The target is an HTH hxlR-type domain-containing protein from Bacillales: MALSRKKPCEELSKLEKILISIDGRYTPLLILALEKNHRFSDLLRRLPEANKQSLSTALKQLIKYEIVFKDVIKESAPQHIEYGLTEKGKRVRGVLLQMSEIL

The starting antibody Fv, with heavy chain (HC) and light chain (LC) each numbered sequentially: VH: QVQLVQSGGEVKKPGASVKVSCKASGYSFENYYLSWVRQAPGQGLEWMGWIYKYLDETKYAQKVQGRVSMTIDTHTSTANMELRSLRSDDTAVYYCAKMPKDTGYQRYRDPSNVWGQGTTVTVSS VL: DVVMTQSPLSLPVTLGQPASISCRSSQSLLHSNGNTYLSWFQQRPGQSPRRLIYKASNRASGVPDRFSGSGSGTDFTLKISRVEAEDVGVYYCMQDLQPPFTFGGGTKVEIK

Co-folded model of the target and the binder:
Amino acid sequence: MALSRKKPCEELSKLEKILISIDGRYTPLLILALEKNHRFSDLLRRLPEANKQSLSTALKQLIKYEIVFKDVIKESAPQHIEYGLTEKGKRVRGVLLQMSEIL
Amino acid sequence: QVQLVQSGGEVKKPGASVKVSCKASGYSFENYYLSWVRQAPGQGLEWMGWIYKYLDETKYAQKVQGRVSMTIDTHTSTANMELRSLRSDDTAVYYCAKMPKDTGYQRYRDPSNVWGQGTTVTVSS
Amino acid sequence: DVVMTQSPLSLPVTLGQPASISCRSSQSLLHSNGNTYLSWFQQRPGQSPRRLIYKASNRASGVPDRFSGSGSGTDFTLKISRVEAEDVGVYYCMQDLQPPFTFGGGTKVEIK
């Protein structure tokens, strides 16, 4: 089968977009860790192999793809910010949990 | 307690550039969209663009695209808007504004809106 | 660009009486998240604008309850139930659904 310059069908394009949105070591792990809303420090403790920059980068990616939401509860010192899954993010988490059961 | 204080008014010639600064207190630029809005004499409000530091996102209105730069320095809590190649129709009062926007991925418990006092820029030959 | 059209352009009012300002958008301001991204701003003479209403019907913090917003889709209304002297100024609607954010032309409210 020869692949051409044609665009993939709509289903393959959607799959590619979701795979890109969770690309990276920590993005799927963050989605799994967000069974409920957490502060950044909670997530860092749950993913001890991640450093602050790696985790922050992964969170920003997931927010840009609308998988994670950032909830600014209190903006003044001390700040209170929590992260959680959007409805899209909850659906992605369900799929990831099913994938983890394969192994 | 949230305040935005802007730099003073300026008189410029056509073809010059202007930089308007906006200093924040009681507010972190990182967590909110900061908009720039201008108002020509006797005219309504015109949105020029916004910057969102947390995601490094910047968006400019088409009318000023290519002539405007918006930046935030978190160390000094100062935002800057630079408008280049000034024309007489750029004469306006320029405002910076904290404009929280709820989306599916950004949520704010305090939707308060804070505007700077305005900076008059006059472009005359 | 989303065009925002306000009416009337000028609204002379009597103290203590109600006032109503209309705003129409060239396309729906309803987002897929269920929110409607329409704001109302007040600009008193010589002052910076301040937001009165966000997401069509929510009063911003510190805004008196005599101000209310309503409407959906493309048609929106700002009401002042009992006009006070401090309500003199120009009122603007704005869409913040999508950049470029756009303002209506303004409605000047004056006491007659």

Every structure and binding outcome described here is a computational prediction, not a measurement.

HC Y54 packs against target K60, I63 and K70, its backbone hydrogen-bonding to K60, while HC G104 grazes target F69 and T86. Would one expect the Y54→I, G104→Q mutant to bind less well than the parent sequence?

Prediction: Yes, far less well, and no reliable pose emerges. Losing the ring may hurt, or glutamine may not fit where glycine sits.

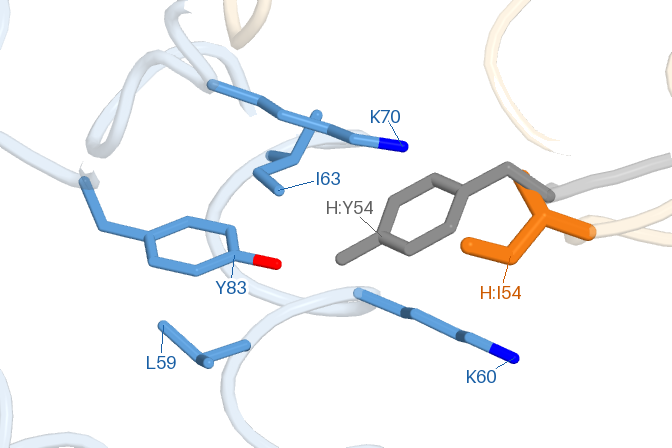
HC Y54→I, overlaid on the parent pose near target K60, I63 and K70, with old side chains gray, new ones orange and target residues blue. Each close-up shows one of several predicted models, with close polar atoms joined by dashes; some don't hold up in repeat predictions, and the text doesn't count them.

HC N31 hydrogen-bonds to target K70, and HC Y32 lies against target E75. HC R107 touches target F69 and D71 and pairs backbones with K70 and V72. Claim: N31→F, Y32→F and R107→D make a better binder. Agree or disagree?

Prediction: Disagree; binding is much worse, with no dependable placement. Phenylalanine cannot supply asparagine's hydrogen bond, and aspartate may repel target D71.

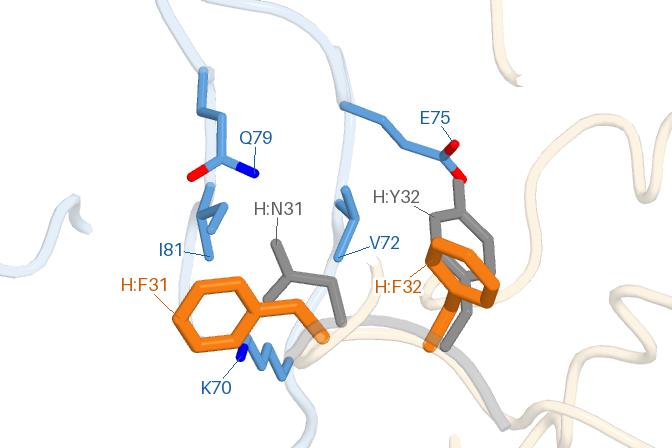
HC N31→F and Y32→F beside target K70, V72 and E75.

HC Y32 rests on target E75, HC Y52 brushes target K70, and HC Y54 covers target K60, I63 and K70. Would Y32→L, Y52→S and Y54→S weaken binding?

Prediction: Yes, greatly, leaving the complex unresolved. Removing these rings together probably sacrifices too much packing surface.

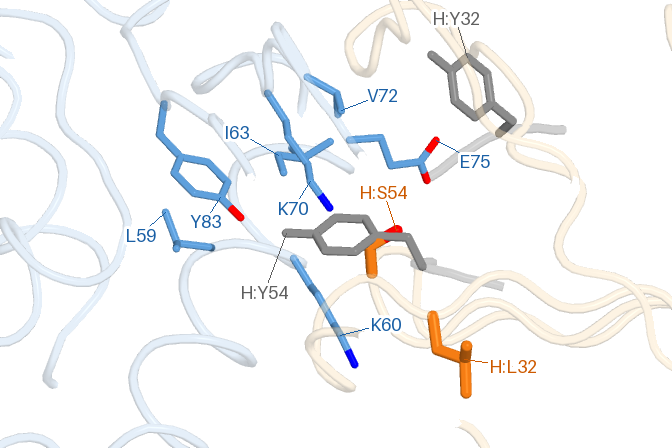
HC Y54→S and Y32→L with target K60, I63, K70 and E75.

In CDR-H2, HC Y52 skims target K70, while HC Y54 and L55 pack on the target helix at K60 and I63, with L55 also reaching K64. Does the Y52→D, Y54→D, L55→D mutant bind more tightly than the parent sequence?

Prediction: No, about as tightly, so the parent stays. HC D54 keeps the backbone bond to target K60, D55 only grazes that lysine, and D52 makes no lasting contact. HC R107 gains a salt bridge to target D71. Negative charge near the target's lysines may offset the lost packing.

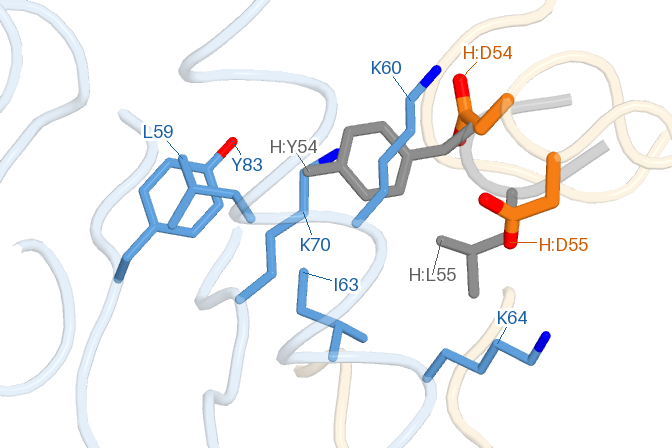
HC Y54→D and L55→D facing target K60, I63 and K64.

HC N31 and Y54 both contact target K70, and HC Y32 touches target E75. Are N31→T, Y32→L and Y54→Q worth making?

Prediction: Probably not; binding falls. The backbone of HC T31 and the side chain of Q54 hydrogen-bond to target K70, and L32 packs on target V72 and E75. HC D56 gains a salt bridge to target K60, but these contacts apparently do not repay the lost aromatic packing.

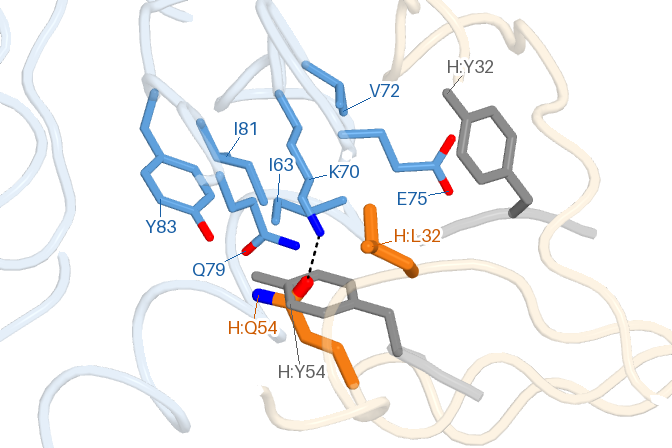
HC Y54→Q and Y32→L near target K70, V72 and E75.

HC Y54 leans on the target helix, and HC R107 runs along the target strand from F69 to V72. Do Y54→S and R107→L leave binding intact?

Prediction: No, they impair it severely, and no credible pose is found. Serine offers little to pack with, and leucine lacks a charge to complement target D71, so either could be responsible.

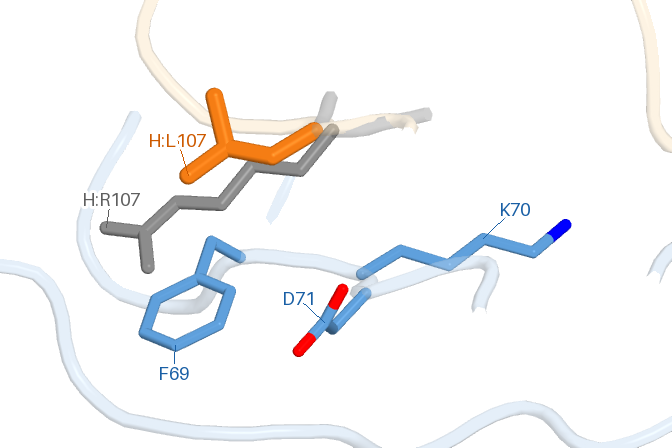
HC R107→L beside target F69, K70 and D71.

HC N31 bonds to target K70, HC Y32 meets target E75, and HC R107 lies over target F69 and D71. Should we anticipate weaker binding from N31→L, Y32→W and R107→Y?

Prediction: Yes, much weaker, with the binder's position uncertain. Plausible costs include a nonpolar side chain facing target K70, crowding by tryptophan and the lost arginine charge.

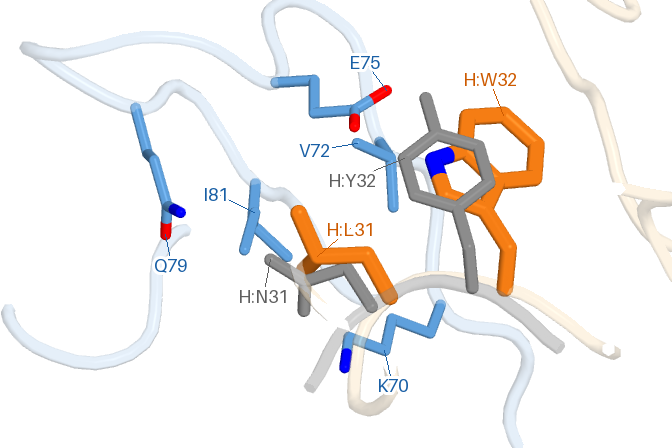
HC N31→L and Y32→W near target K70, V72 and E75.

HC L55 packs on target K60, I63 and K64, and HC G104 sits at the edge of target F69 and T86. Claim: L55→N with G104→L improves on the parent sequence. Agree or disagree?

Prediction: Disagree; it binds far worse and has no trustworthy pose. The aspartate mutant tolerates losing L55, so suspicion falls on G104, where CDR-H3 may need glycine's small size or flexibility.

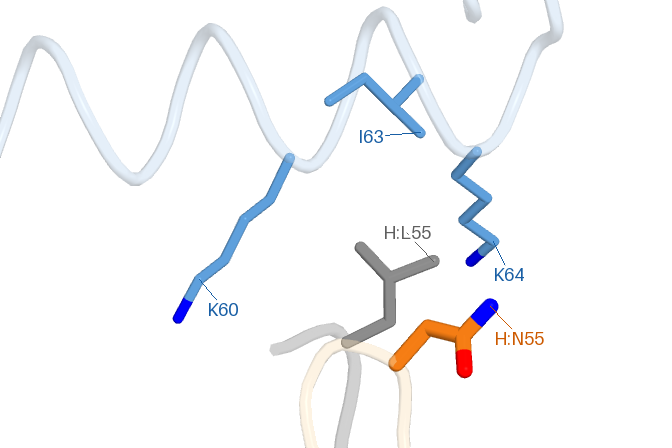
HC L55→N opposite target K60, I63 and K64.

HC Y27 grazes target E75, HC N31 bonds to target K70, and HC Y54 spans target K60, I63 and K70. Would the Y27→N, N31→W, Y54→E mutant bind less well?

Prediction: Yes, by a wide margin, without settling into a clear complex. Since an acid at HC 54 can be tolerated, bulky tryptophan at 31 is a reasonable suspect, though it is not tested alone.

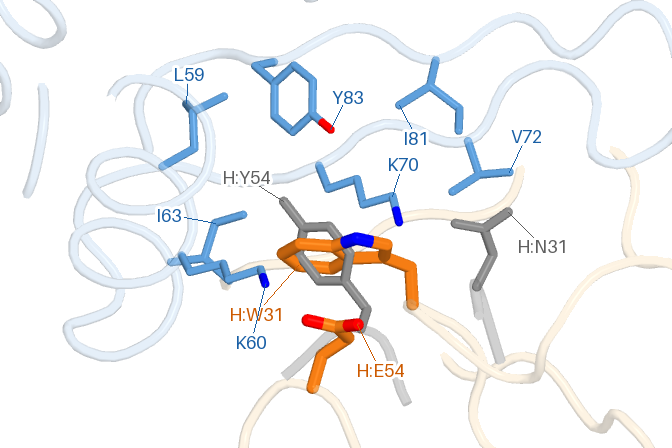
HC N31→W and Y54→E among target K60, I63, K70 and I81.

HC Y32 packs on target E75. HC Y105 packs on target I63 and E66 and pairs its backbone with K70. Do Y32→N and Y105→I tighten binding?

Prediction: No, it stays about level, and neither replacement is kept. HC I105 reproduces the tyrosine's contacts, suggesting that a nonpolar side chain suffices there. HC N32 hardly reaches target E75, and HC L55 slips off target I63 and K64, while HC E30 gains a salt bridge to target K60.

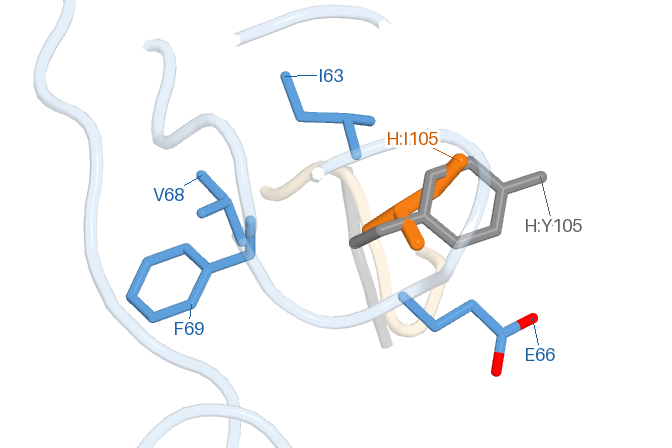
HC Y105→I next to target I63, E66 and F69.

HC Y27 lightly touches target E75. HC R109 forms a salt bridge with target D71, pairs backbones with V72 and packs on I73. Is it worth trying Y27→H with R109→W?

Prediction: Not for binding; little changes, and the parent stays. HC H27 packs on target E75, but W109 has no stable contact. The pose shifts, moving HC Y105 from target I63 and E66 to F69 and T86, which may compensate for the arginine's lost contacts.

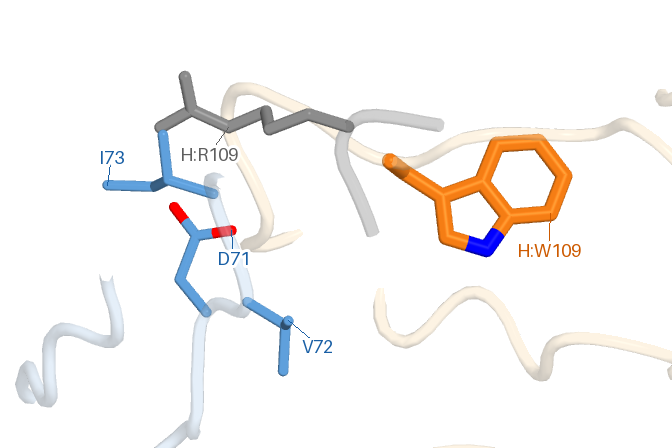
HC R109→W beside target D71, V72 and I73.

HC N31 hydrogen-bonds to target K70, HC Y54 packs on target K60, I63 and K70, and HC K101 makes no steady contact. Does binding survive N31→Q, Y54→F and K101→Y?

Prediction: Yes, and it improves, so this mutant becomes the parent sequence. HC Q31 bonds to target K70 through both backbone and side chain and packs on I81. HC F54 keeps the ring's packing without the backbone bond to K60, and Y101 stays off the target. HC Y52 gains a hydrogen bond to target K70, while HC E30 and R107 form salt bridges with target K60 and D71 respectively. Glutamine's longer reach may help, but the replacements share the credit.

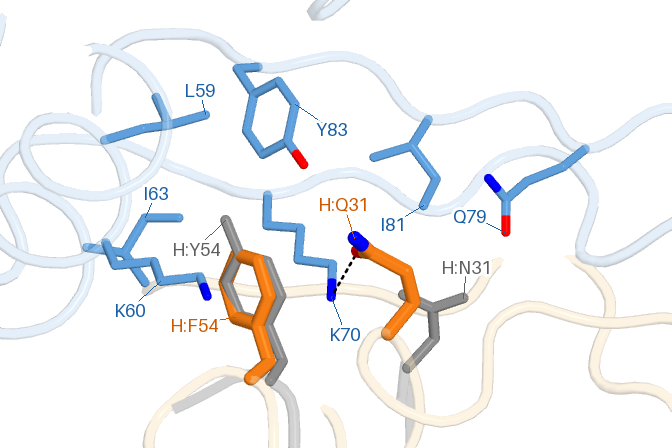
HC Y54→F and N31→Q with target K60, I63, K70 and I81.

HC Q31 engages target K70 and I81, and HC Y32 now hydrogen-bonds to target Q79 and the backbone of E75. Would one expect Q31→G with Y32→R to bind less well than this parent sequence?

Prediction: Yes, far less well, and no convincing pose remains. Glycine gives up glutamine's side-chain contacts, and arginine may fit poorly in the tyrosine's place despite the nearby target acid.

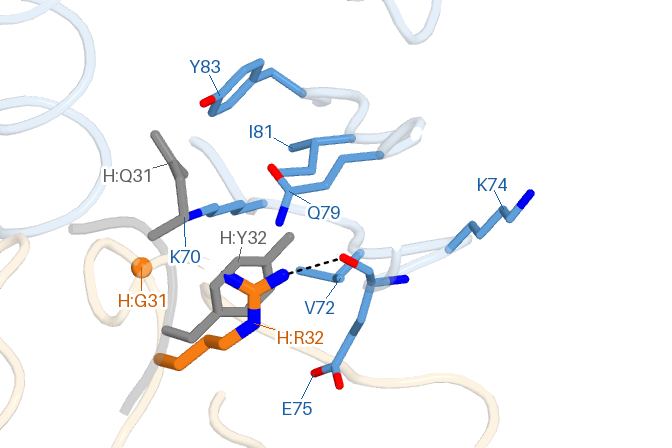
HC Y32→R and Q31→G near target K70, E75, Q79 and I81.

HC Y108 packs on target V72, and HC S112 hydrogen-bonds to target E75 through backbone and side chain. Claim: the Y108→H, S112→E mutant is a better binder. Agree or disagree?

Prediction: Agree, it binds better and becomes the parent sequence. HC H108 still packs on target V72. HC E112 keeps the backbone bond to target E75, packs against it and hydrogen-bonds to the backbone and side chain of S76. HC K98 adds packing on target E75, while HC E30 loses its salt bridge. The added hold on this loop may outweigh placing like charges together, though H108 could also contribute.

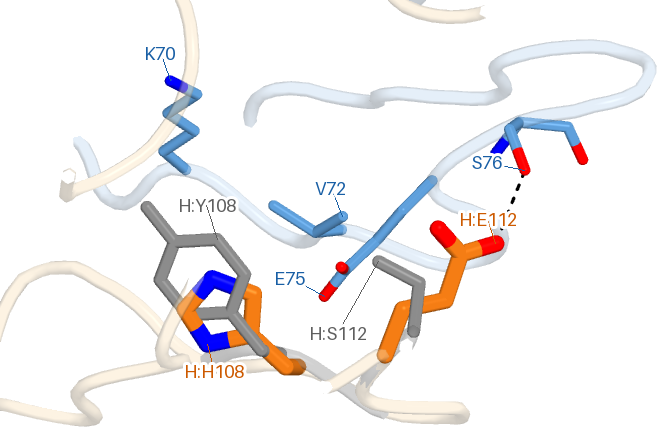
HC S112→E and Y108→H beside target V72, E75 and S76.

HC R109 holds target D71, V72 and I73, and HC E112 holds target E75 and S76. Would R109→Y with E112→S reduce binding?

Prediction: Yes, sharply, with no well-defined complex. Serine works at 112 in earlier parents, which points toward the lost arginine, although the tryptophan mutant shows that this loss is sometimes absorbed.

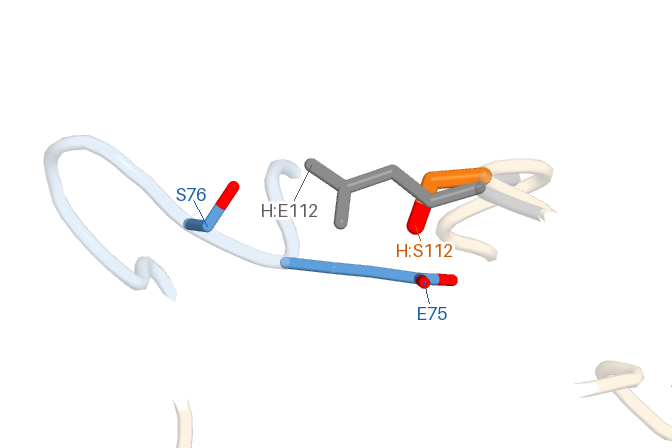
HC E112→S, overlaid on the parent pose at target E75 and S76.

HC F54 packs on target K60, I63 and K70. HC Y105 touches target I63 and E66 and pairs backbones with K70. Does the F54→Y, Y105→H mutant bind more tightly?

Prediction: No, much less tightly. HC Y54 packs as phenylalanine does, but H105 moves to target F69 and T86 and loses the backbone bond to K70. That lost pairing is the likelier cause, perhaps because the more polar histidine suits target I63 poorly.

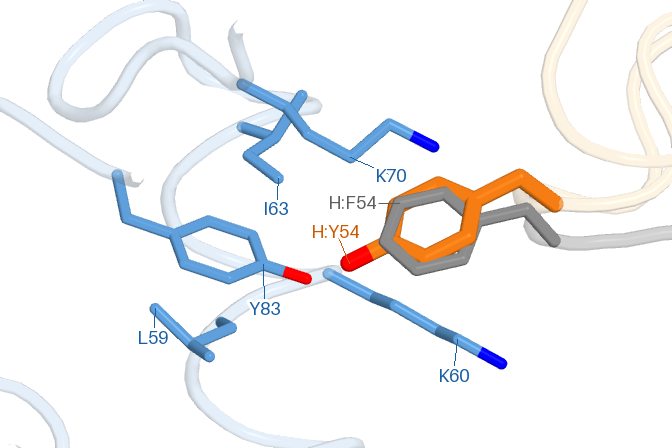
HC F54→Y against target K60, I63 and K70.

HC R107 and R109 each form a salt bridge with target D71 and pair their backbones with its strand. Would R107→K with R109→F pay off?

Prediction: Probably not; binding drops steeply and the pose is unreliable. Lysine keeps the charge but lacks arginine's broad hydrogen-bonding group, and phenylalanine has neither, likely loosening the hold on target D71.

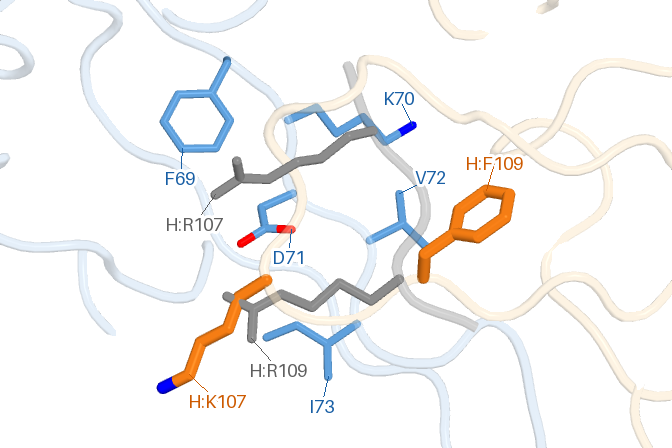
HC R107→K and R109→F, overlaid on the parent pose along target F69 to I73.

HC G26 brushes target S76, HC R107 contacts target F69 through V72, and HC P111 grazes target E75. Do G26→P, R107→H and P111→D preserve binding?

Prediction: No, they damage it badly, leaving no clear binding mode. Histidine is shorter than arginine and mostly neutral, aspartate may repel target E75, and proline may distort CDR-H1.

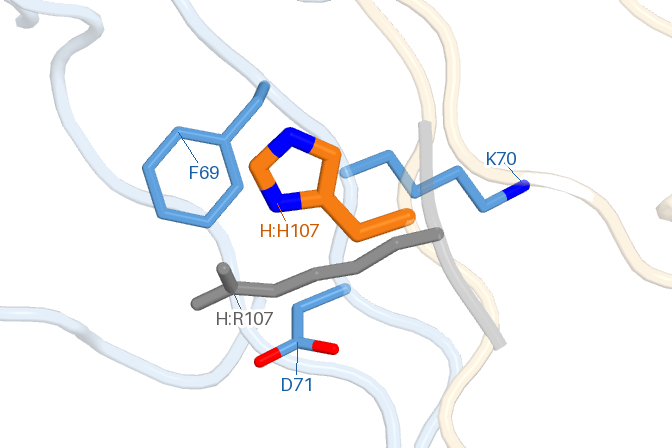
HC R107→H next to target F69, K70 and D71.

The best design carries HC N31→Q, Y54→F, K101→Y, Y108→H and S112→E, with the LC unchanged. It has a confidently modelled interface and is predicted to bind far better than the start: VH: QVQLVQSGGEVKKPGASVKVSCKASGYSFEQYYLSWVRQAPGQGLEWMGWIYKFLDETKYAQKVQGRVSMTIDTHTSTANMELRSLRSDDTAVYYCAKMPYDTGYQRHRDPENVWGQGTTVTVSS VL: DVVMTQSPLSLPVTLGQPASISCRSSQSLLHSNGNTYLSWFQQRPGQSPRRLIYKASNRASGVPDRFSGSGSGTDFTLKISRVEAEDVGVYYCMQDLQPPFTFGGGTKVEIK

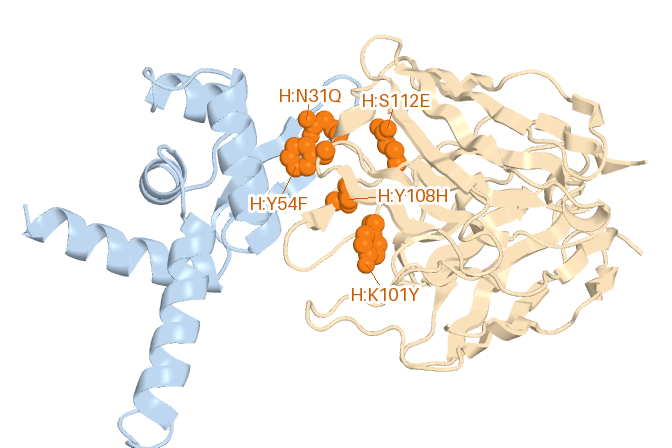
The whole final complex, with the target pale blue, the binder pale orange and the changed side chains as orange spheres.

The predictions favor a CDR-H3 that pairs its backbone with target K70 and V72 through HC 105, 107 and 109, with arginines at 107 and 109 meeting target D71. Tyrosine or isoleucine at HC 105 covers target I63, and histidine or tyrosine at 108 covers V72. Beside this strand, they favor glutamine at HC 31 for target K70 and I81, and phenylalanine at 54 with leucine at 55 for the helix, although an aspartate-rich CDR-H2 matches the starting design. The target loop from E75 to Q79 is best served by HC Y32, K98 and E112.

The predictions argue against replacing HC R107 or G104, putting large nonpolar residues or glycine at 31, serine at 54 or histidine at 105. Aromatics at 109 at best break even. Every mutant combines replacements, so these preferences remain inferences.